The starting design is a 94-residue helical minibinder set against a putative transcriptional regulatory protein from Bradyrhizobium. Its first two helices supply most of the interface, with a smaller contribution from the third.

Target sequence: MIEGELRRRFREEFDFTMPRFDVLAQLDREPSGLVLGELPKRLMVSAGNLTPIVDRLVADGYITRTASNLDRRVQIVCMTVEGRKTFRRMAKSHGAWLAELLADFPADRFDGLIGELDDLKGAVRDALQKP

Starting design: SGDAEERRRLFVRALAVYVAAESLELDIMSARARGNPELEDAAREEAGVFRAHLYMLLVYAEDEGYDRSRVNEFLARGSEIYREVLERIERARR

Predicted structure:
């Protein structure tokens, strides 16, 4: 529910999908860029699912894909200046939306709710492990 | 001021609720996948999206001066949840 609303707002405000954002998030952590072949491991997705995402980000000007000087078979992906600016704007809006979505929930009930959710998760986890 | 501090407390608590609720949903999704490739891909994608949201919240917290130590605590917890989901999918394929 929270996740679905955040994705909806994200698409509406930025015309962007969460998988594309996840690629930018990995590149934000690596200012010098990443070997393209390492992205599937970092994202825990297949290489086939990743290719259209990377192609779209290149086409939109948010990342570059260039051959390594050390080995022309190796491609390096790196976030552009525009990609980083867009990523930071998206992150700022995302945090503000999370706070807004829960702003009307009574502040003194959060700790109780968190405890109940943790207990429920334990019960569900136990049930899922039973034969 | 009191308003700014109250908003920061609400953000950290909202984050905790989000992490707890999404963790439960990911447990159920990964358990339901049970070797079904399409459902496994969906569970992996949702786990990755969850991780991306947590990283975004770290960036936001840095930019807004929120209590970073508590946000980092929940991000570490989210990383554990992400790993548990992937391990559950692998265990179900066996």
């Amino acid at each position: 529910m929270i996740e679905g609303e955040l994705r909806r707002r994200f698409r509406e405000e930025f015309d962007f999908t969460m998988p594309r954002f996840d690629v930018l998030a990995q590149l934000d952590r690596e200012p010098s860029g990443l070997v393209l072949g390492e992205l599937p491991k970092r994202l825990m997705v297949s290489a086939g699912n990743l290719t259209p995402i990377v192609d779209r980000l290149v086409a939109d000007g948010y990342i570059t894909r260039t051959a390594s000087n050390l080995d022309r078979r190796v491609q390096i992906v790196c976030m552009t200046v525009e990609g980083r600016k867009t990523f930071r704007r998206m992150a700022k809006s995302h945090g503000a939306w999370l706070a807004e979505l829960l702003a009307d929930f009574p502040a003194d009930r959060f700790d109780g709710l968190i405890g109940e959710l943790d207990d429920l998760k334990g019960a569900v986890r136990d049930a899922l492990q039973k034969p | 001021s009191g308003d700014a501090e109250e908003r920061r407390r609400l953000f950290v608590r909202a984050l905790a609720v989000y992490v707890a609720a999404e963790s439960l949903e990911l447990d159920i999704m990964s358990a339901r996948a049970r070797g079904n490739p399409e459902l496994e891909d969906a569970a992996r994608e949702e786990a990755g999206v969850f991780r991306a949201h947590l990283y975004m919240l770290l960036v936001y917290a840095e930019d807004e001066g929120y209590d970073r130590s508590r946000v980092n605590e929940f991000l570490a917890r989210g990383s554990e949840i992400y790993r548990e989901v992937l391990e559950r999918i692998e265990r179900a394929r066996r």

Binder helix 1 follows a largely nonpolar stretch of the target, from Leu98 past Phe110 to Leu128. Helix 2 lies across the target's Met18, Phe21, Ala91 and His94, and helix 3 reaches its loop residue Met44. All structures and binding effects described here are computed, and none has been measured.

The first variant combines D41G and Y60Q. Binder Asp41 has no stable contact, while Tyr60 rests on the target's Lys92, Gly95 and Ala96. The variant is predicted to bind worse, and the model cannot place it with confidence. Losing a flat ring over the target's glycine may matter, as may putting a flexible glycine into helix 2.

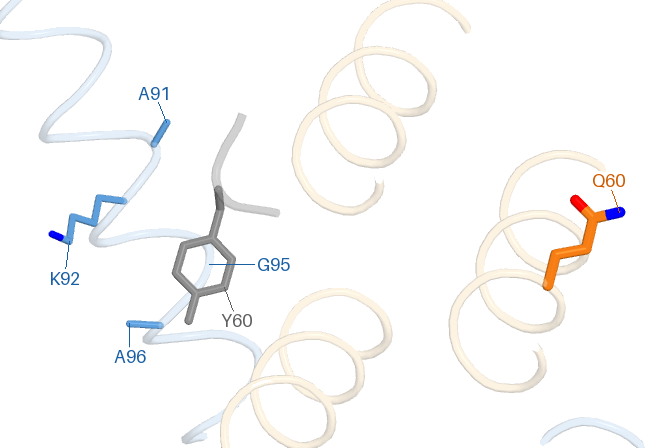
Y60Q, overlaid on the earlier pose, near target Lys92, Gly95 and Ala96, with the old side chain gray, the new one orange and target residues blue. The close-ups each come from a single predicted structure, whose polar contacts are dashed; a bond that most other predictions lack is treated as absent in the text.

A14I and Y60E also begin from the starting design, where Ala14 touches the target's Leu98 and Leu102 and Tyr60 covers its Gly95. By the model, this pair is less likely to bind, and no reliable pose emerges. Glutamate may be a poor cover for that patch, or branched isoleucine may crowd the leucines.

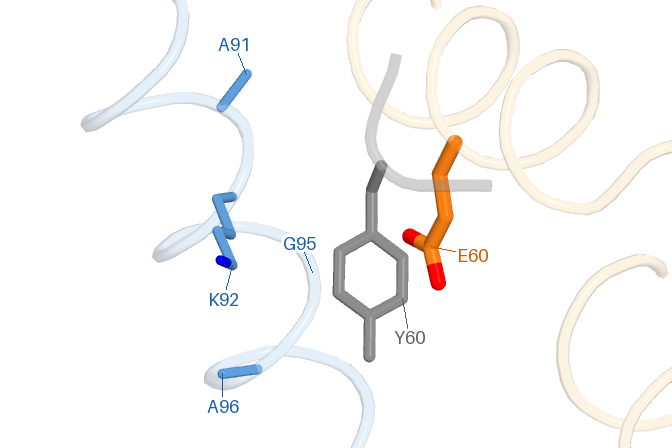
Y60E beside target Ala91, Lys92, Gly95 and Ala96.

A14Q and I28L alter helix 1, where Ala14 meets the target's Leu98 and Leu102 and Ile28 meets its Val124. The modelled interface improves greatly, and this becomes the working design. Gln14 lies against the target's Leu102 and Phe110, Leu28 keeps the Val124 contact, and binder Tyr18 gains the target's Leu6 and Leu98. Glutamine's reach and leucine's preference for helices could both contribute, but their effects are not separated.

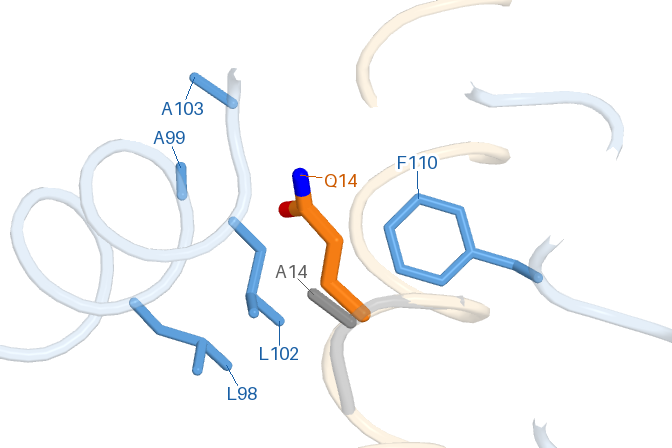
A14Q among target Leu98, Leu102 and Phe110.

Next come V17L and Y55E. In the working design, Val17 touches the target's Phe110, Leu113 and Ile114, while Tyr55 lies on its Ala25, Asp28, Arg29 and Phe87 and hydrogen-bonds to Asp28. Predicted binding is about the same, so neither replacement is kept. Leu17 adds the target's Leu102. Glu55 retains Ala25 and forms a salt bridge with Arg29, which may offset the lost ring.

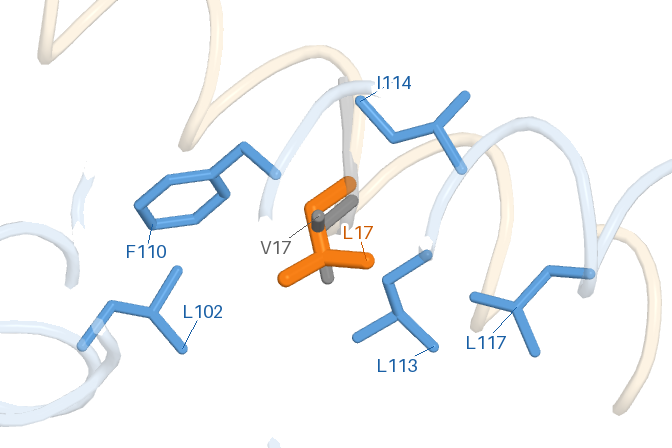
V17L with target Leu102, Phe110, Leu113 and Ile114.

V17L, at the same nonpolar site, is then paired with E22Q. Binder Glu22 hydrogen-bonds to the backbone of the target's Glu3, despite their like charges. The ranking hardly moves, and the working design stands. Leu17 again reaches the target's Leu102, while Gln22 sheds both the repulsion and the hydrogen bond, possibly an even trade.

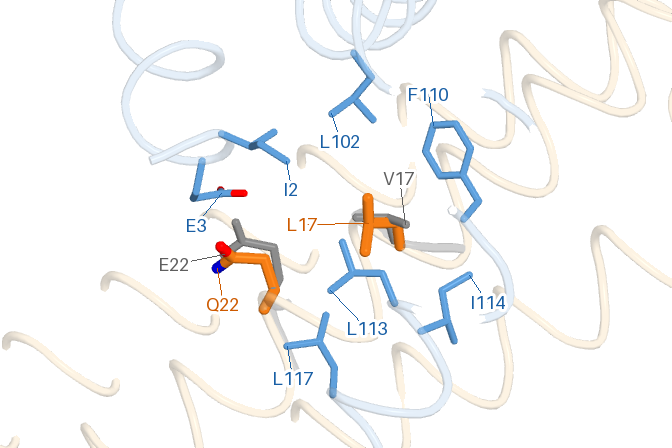
V17L and E22Q with target Glu3, Leu102, Phe110 and Leu113.

F11W and Y60H change two aromatics, with Phe11 on the target's Gly95 and Leu98 and Tyr60 on its Ala91, Lys92 and Gly95. The pair is expected to hurt. Trp11 adds the target's Ala99 and a hydrogen bond to the Gly95 backbone, and His60 keeps tyrosine's partners. The contacts do not explain the decline.

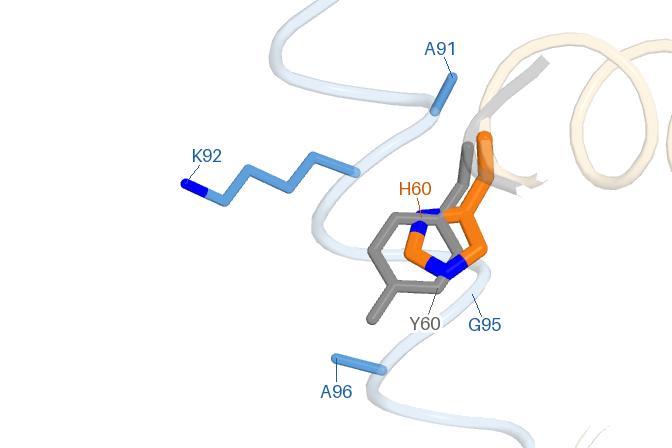
Y60H against target Ala91, Lys92, Gly95 and Ala96.

V17E and A20V fall on the inward face of helix 1, where Val17 sits among the target's Phe110, Leu113 and Ile114 and Ala20 touches its Leu117. This variant is far less likely to bind, by the model, which finds no dependable arrangement. Burying a carboxylate among nonpolar groups is a likely cost, though valine may also crowd position 20.

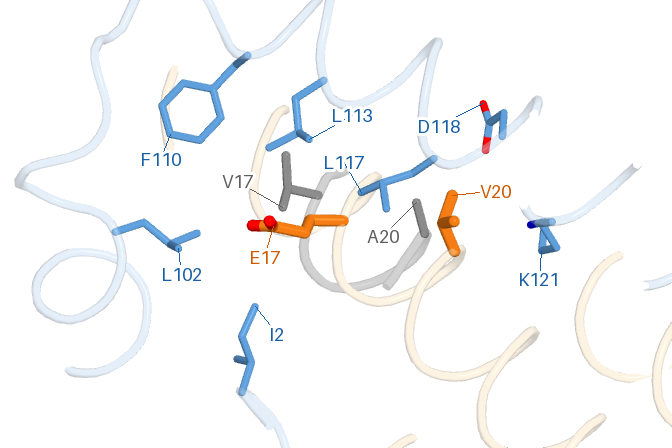
V17E and A20V, overlaid on the earlier pose, near target Phe110, Leu113 and Leu117.

Q14T and M56A shorten two side chains. Gln14 contacts the target's Leu102 and Phe110, and Met56 reaches among its Phe21, Met90, Ala91 and His94. The modelled interface deteriorates sharply. Thr14 exchanges the target's Phe110 for Leu98, and Ala56 loses Met90. Either could leave space unfilled.

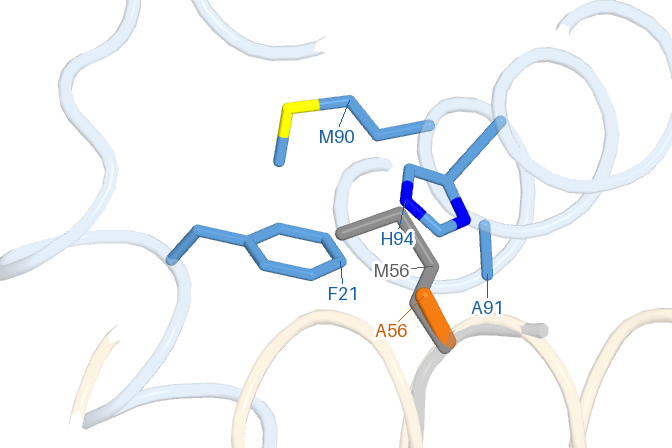
M56A with target Phe21, Met90, Ala91 and His94.

In the variant with R34E and V59L, binder Arg34 is a loop residue without a steady partner, and Val59 touches the target's Arg88 and Ala91. It ranks worse. Glu34 stays clear of the target, Leu59 trades the target's Ala91 for Phe87, and binder Asp63 loses a salt bridge to the target's Arg88. The larger leucine may shift this end of helix 2.

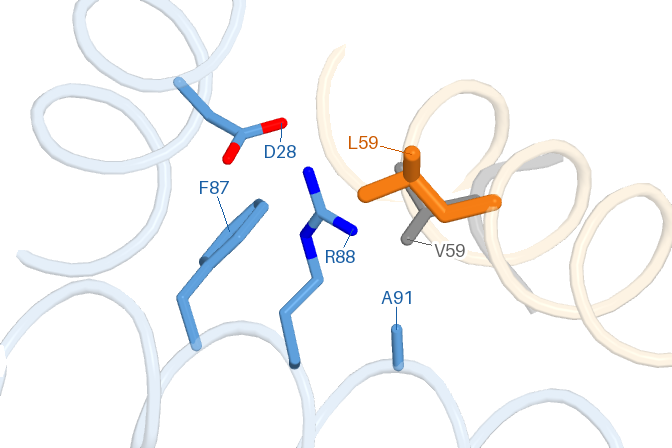
V59L near target Phe87, Arg88 and Ala91.

R13V and R77A remove two positive charges. Arg13 rests on the target's Phe110 and pairs with its Asp111, whereas Arg77 sits near the like-charged target Lys121. Binding is predicted to be much worse. Val13 keeps the Phe110 contact but cannot form the salt bridge, and Ala77 has no lasting contact. The lost charge pair plausibly outweighs any relief from repulsion.

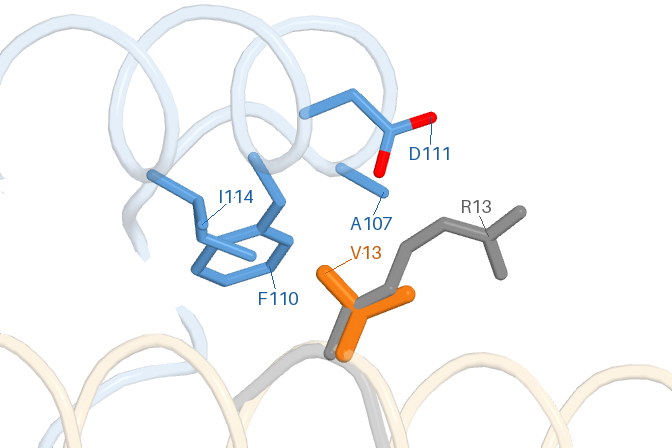
R13V beside target Phe110, Asp111 and Ile114.

V17L is tried alongside H53S. Val17 occupies its site by the target's Phe110, while His53 hydrogen-bonds to the target's Glu3 and His94 and also presses on its Leu6, Arg7 and Met18. The combination is predicted to bind better and becomes the working design. Leu17 adds the target's Leu102, and Ser53 keeps both hydrogen-bond partners with much less bulk. Since V17L left the ranking level in its earlier pairings, serine may be relieving crowding, although it is not tested alone.

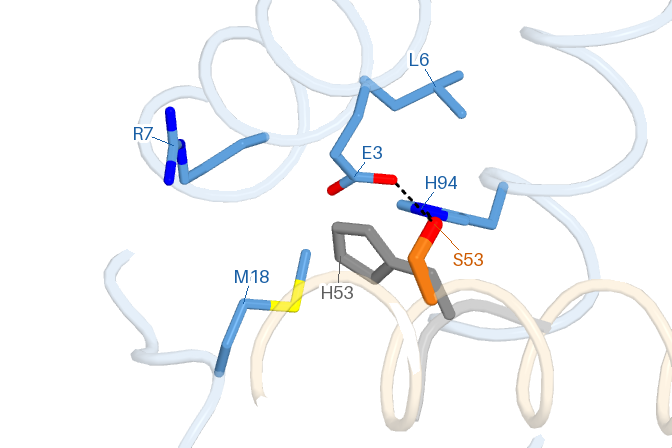
H53S among target Glu3, Leu6, Arg7, Met18 and His94.

Q14N and A31L act at opposite ends of the helix 1 interface, with Gln14 on the target's Leu102 and Phe110 and Ala31 on its Leu128. The variant ranks far worse. Asn14 no longer reaches Phe110, and binder Leu10 and Phe11 also lose packing, while Leu31 adds the target's Arg125. A shorter side chain at one end or a bulkier one at the other may unseat the helix.

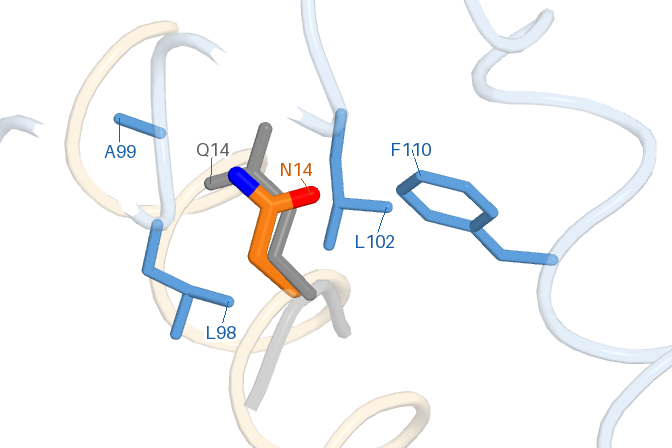
Q14N near target Leu98, Leu102 and Phe110.

L10P and L15F follow. Leu10 lies on the target's Ala107 and Phe110, and Leu15 only grazes its Leu98. These replacements are expected to hurt badly. Pro10 has no persistent contact, and Phe15 remains peripheral. Proline is the likelier cause, since it removes packing and interrupts helical hydrogen bonding.

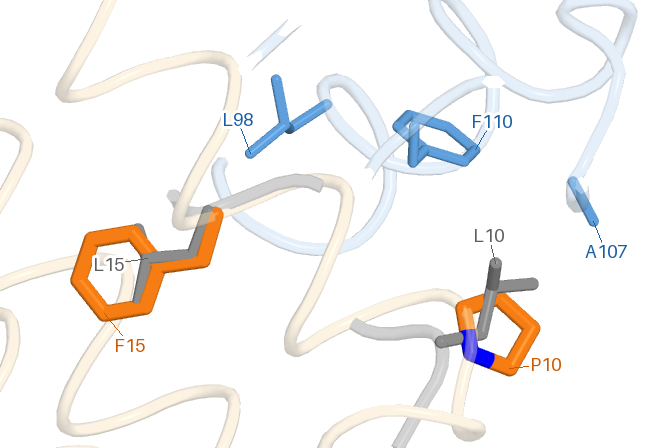
L10P and L15F with target Leu98, Ala107 and Phe110.

With L15I and L17K, the old Leu15 brushes the target's Leu98, while Leu17 is enclosed by its Leu102, Phe110, Leu113 and Ile114. The model makes binding much less likely and yields no trustworthy pose. Together with the glutamate variant, this suggests that position 17 tolerates neither sign of charge.

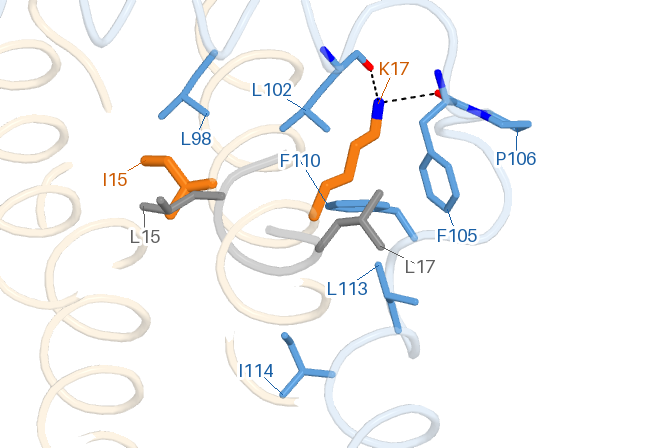
L17K and L15I near target Leu98, Leu102, Phe110, Leu113 and Ile114.

L24K and Y60W replace Leu24, which nestles against the target's Leu120, Lys121 and Val124, and Tyr60, which covers its Lys92 and Gly95. Predicted binding is far worse, and the placement is uncertain. Lysine would bring charge into a nonpolar contact beside the target's own lysine, and tryptophan may be too large for position 60.

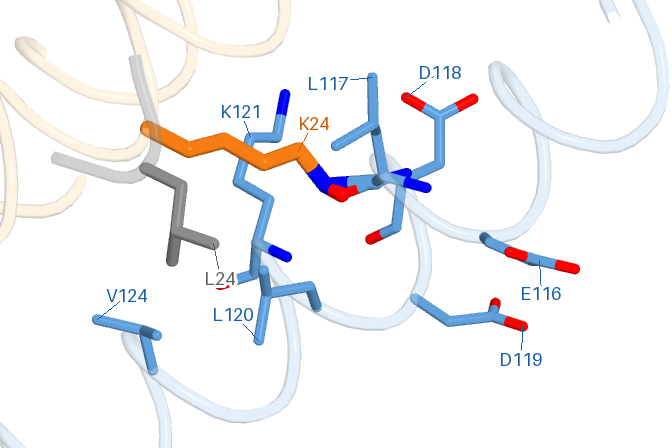
L24K with target Leu120, Lys121 and Val124.

E22D and V49F both border the target's Glu3. Glu22 hydrogen-bonds to its backbone, and Val49 touches it along with the target's Arg7 and Met18. The modelled interface deteriorates. Phe49 adds the target's Leu6, Phe10 and His94, but Asp22 sits near Glu3's charge without the backbone bond, and binder Tyr18 and Ser53 lose their hydrogen bonds to Glu3. The extra packing apparently fails to compensate.

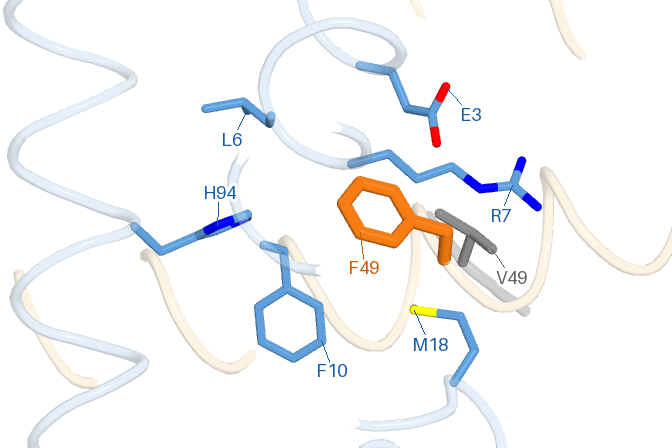
V49F among target Glu3, Leu6, Arg7, Phe10, Met18 and His94.

G48R and L57Y enlarge two helix 2 residues. Gly48 scarcely meets the target's Asp22, and Leu57 sits on its His94 and Leu98. The result ranks much worse. Arg48 touches the target's Val45, and Tyr57 adds Gly95 and a hydrogen bond to His94. However, binder Tyr18, Ala52 and Ser53 each lose packing, suggesting that the added bulk disturbs the fit.

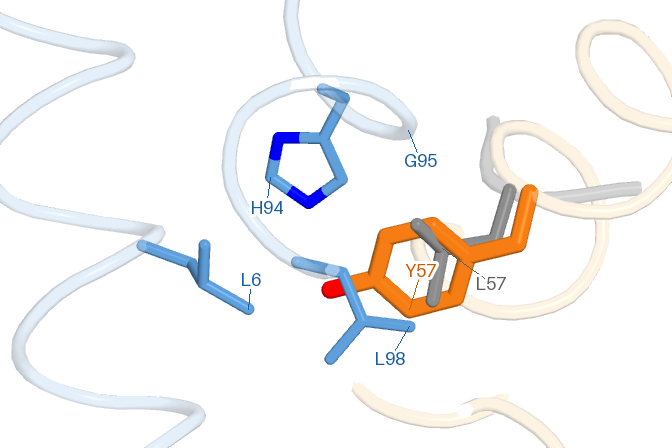
L57Y with target Leu6, His94, Gly95 and Leu98.

E46H and A52T change Glu46, which forms a salt bridge with the target's Arg7, and Ala52, which fits against its Met18 and Asp22. This pair is predicted to bind worse. His46 touches the target's Glu3 and gives up the salt bridge. Thr52 gains the target's Phe21 and a hydrogen bond to Asp22, while binder Met56 loses the target's Met90. Either the missing charge pair or crowding could account for it.

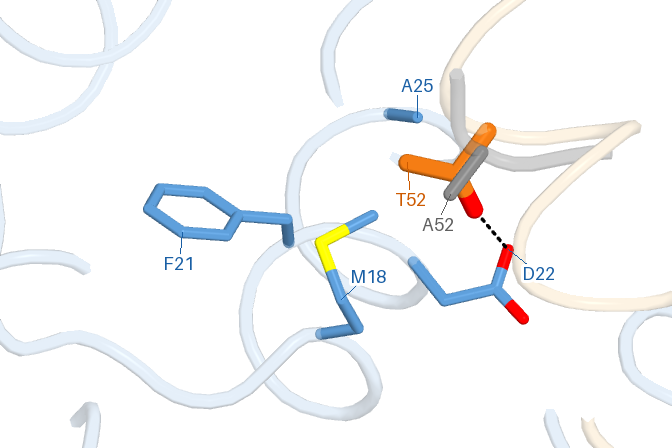
A52T near target Met18, Phe21, Asp22 and Ala25.

The best design overall carries A14Q, V17L, I28L and H53S. It ranks far better than the start, and its interface is predicted with confidence.

Final design: SGDAEERRRLFVRQLALYVAAESLELDLMSARARGNPELEDAAREEAGVFRASLYMLLVYAEDEGYDRSRVNEFLARGSEIYREVLERIERARR

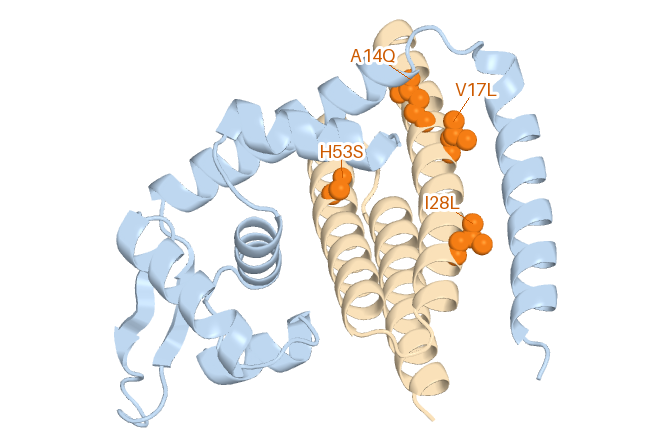
The whole final complex, with the target pale blue, the binder pale orange and side chains that differ from the start as orange spheres.

Because the replacements come in pairs, preferences at single positions remain inferences. On helix 1, the predictions favor nonpolar side chains at binder positions 10, 11, 17, 24 and 28, following the target from Leu98 through Phe110 to Val124. Position 14 fares best with glutamine, long enough to reach the target's Phe110, and Arg13 supplies a partner for its Asp111.

On helix 2, the predictions favor a long, flexible methionine at 56, tyrosine at 60 over the target's Gly95, and compact residues at 49, 52 and 59. A small hydrogen-bonding serine at 53 suits the target's Glu3 and His94, while Glu46 pairs with its Arg7. Position 55 appears more tolerant, accepting tyrosine or glutamate.

The changes to avoid, by these predictions, are charge at 17 or 24, proline within helix 1, and extra bulk on helix 2 that gains contacts at the expense of its neighbors' packing and hydrogen bonds.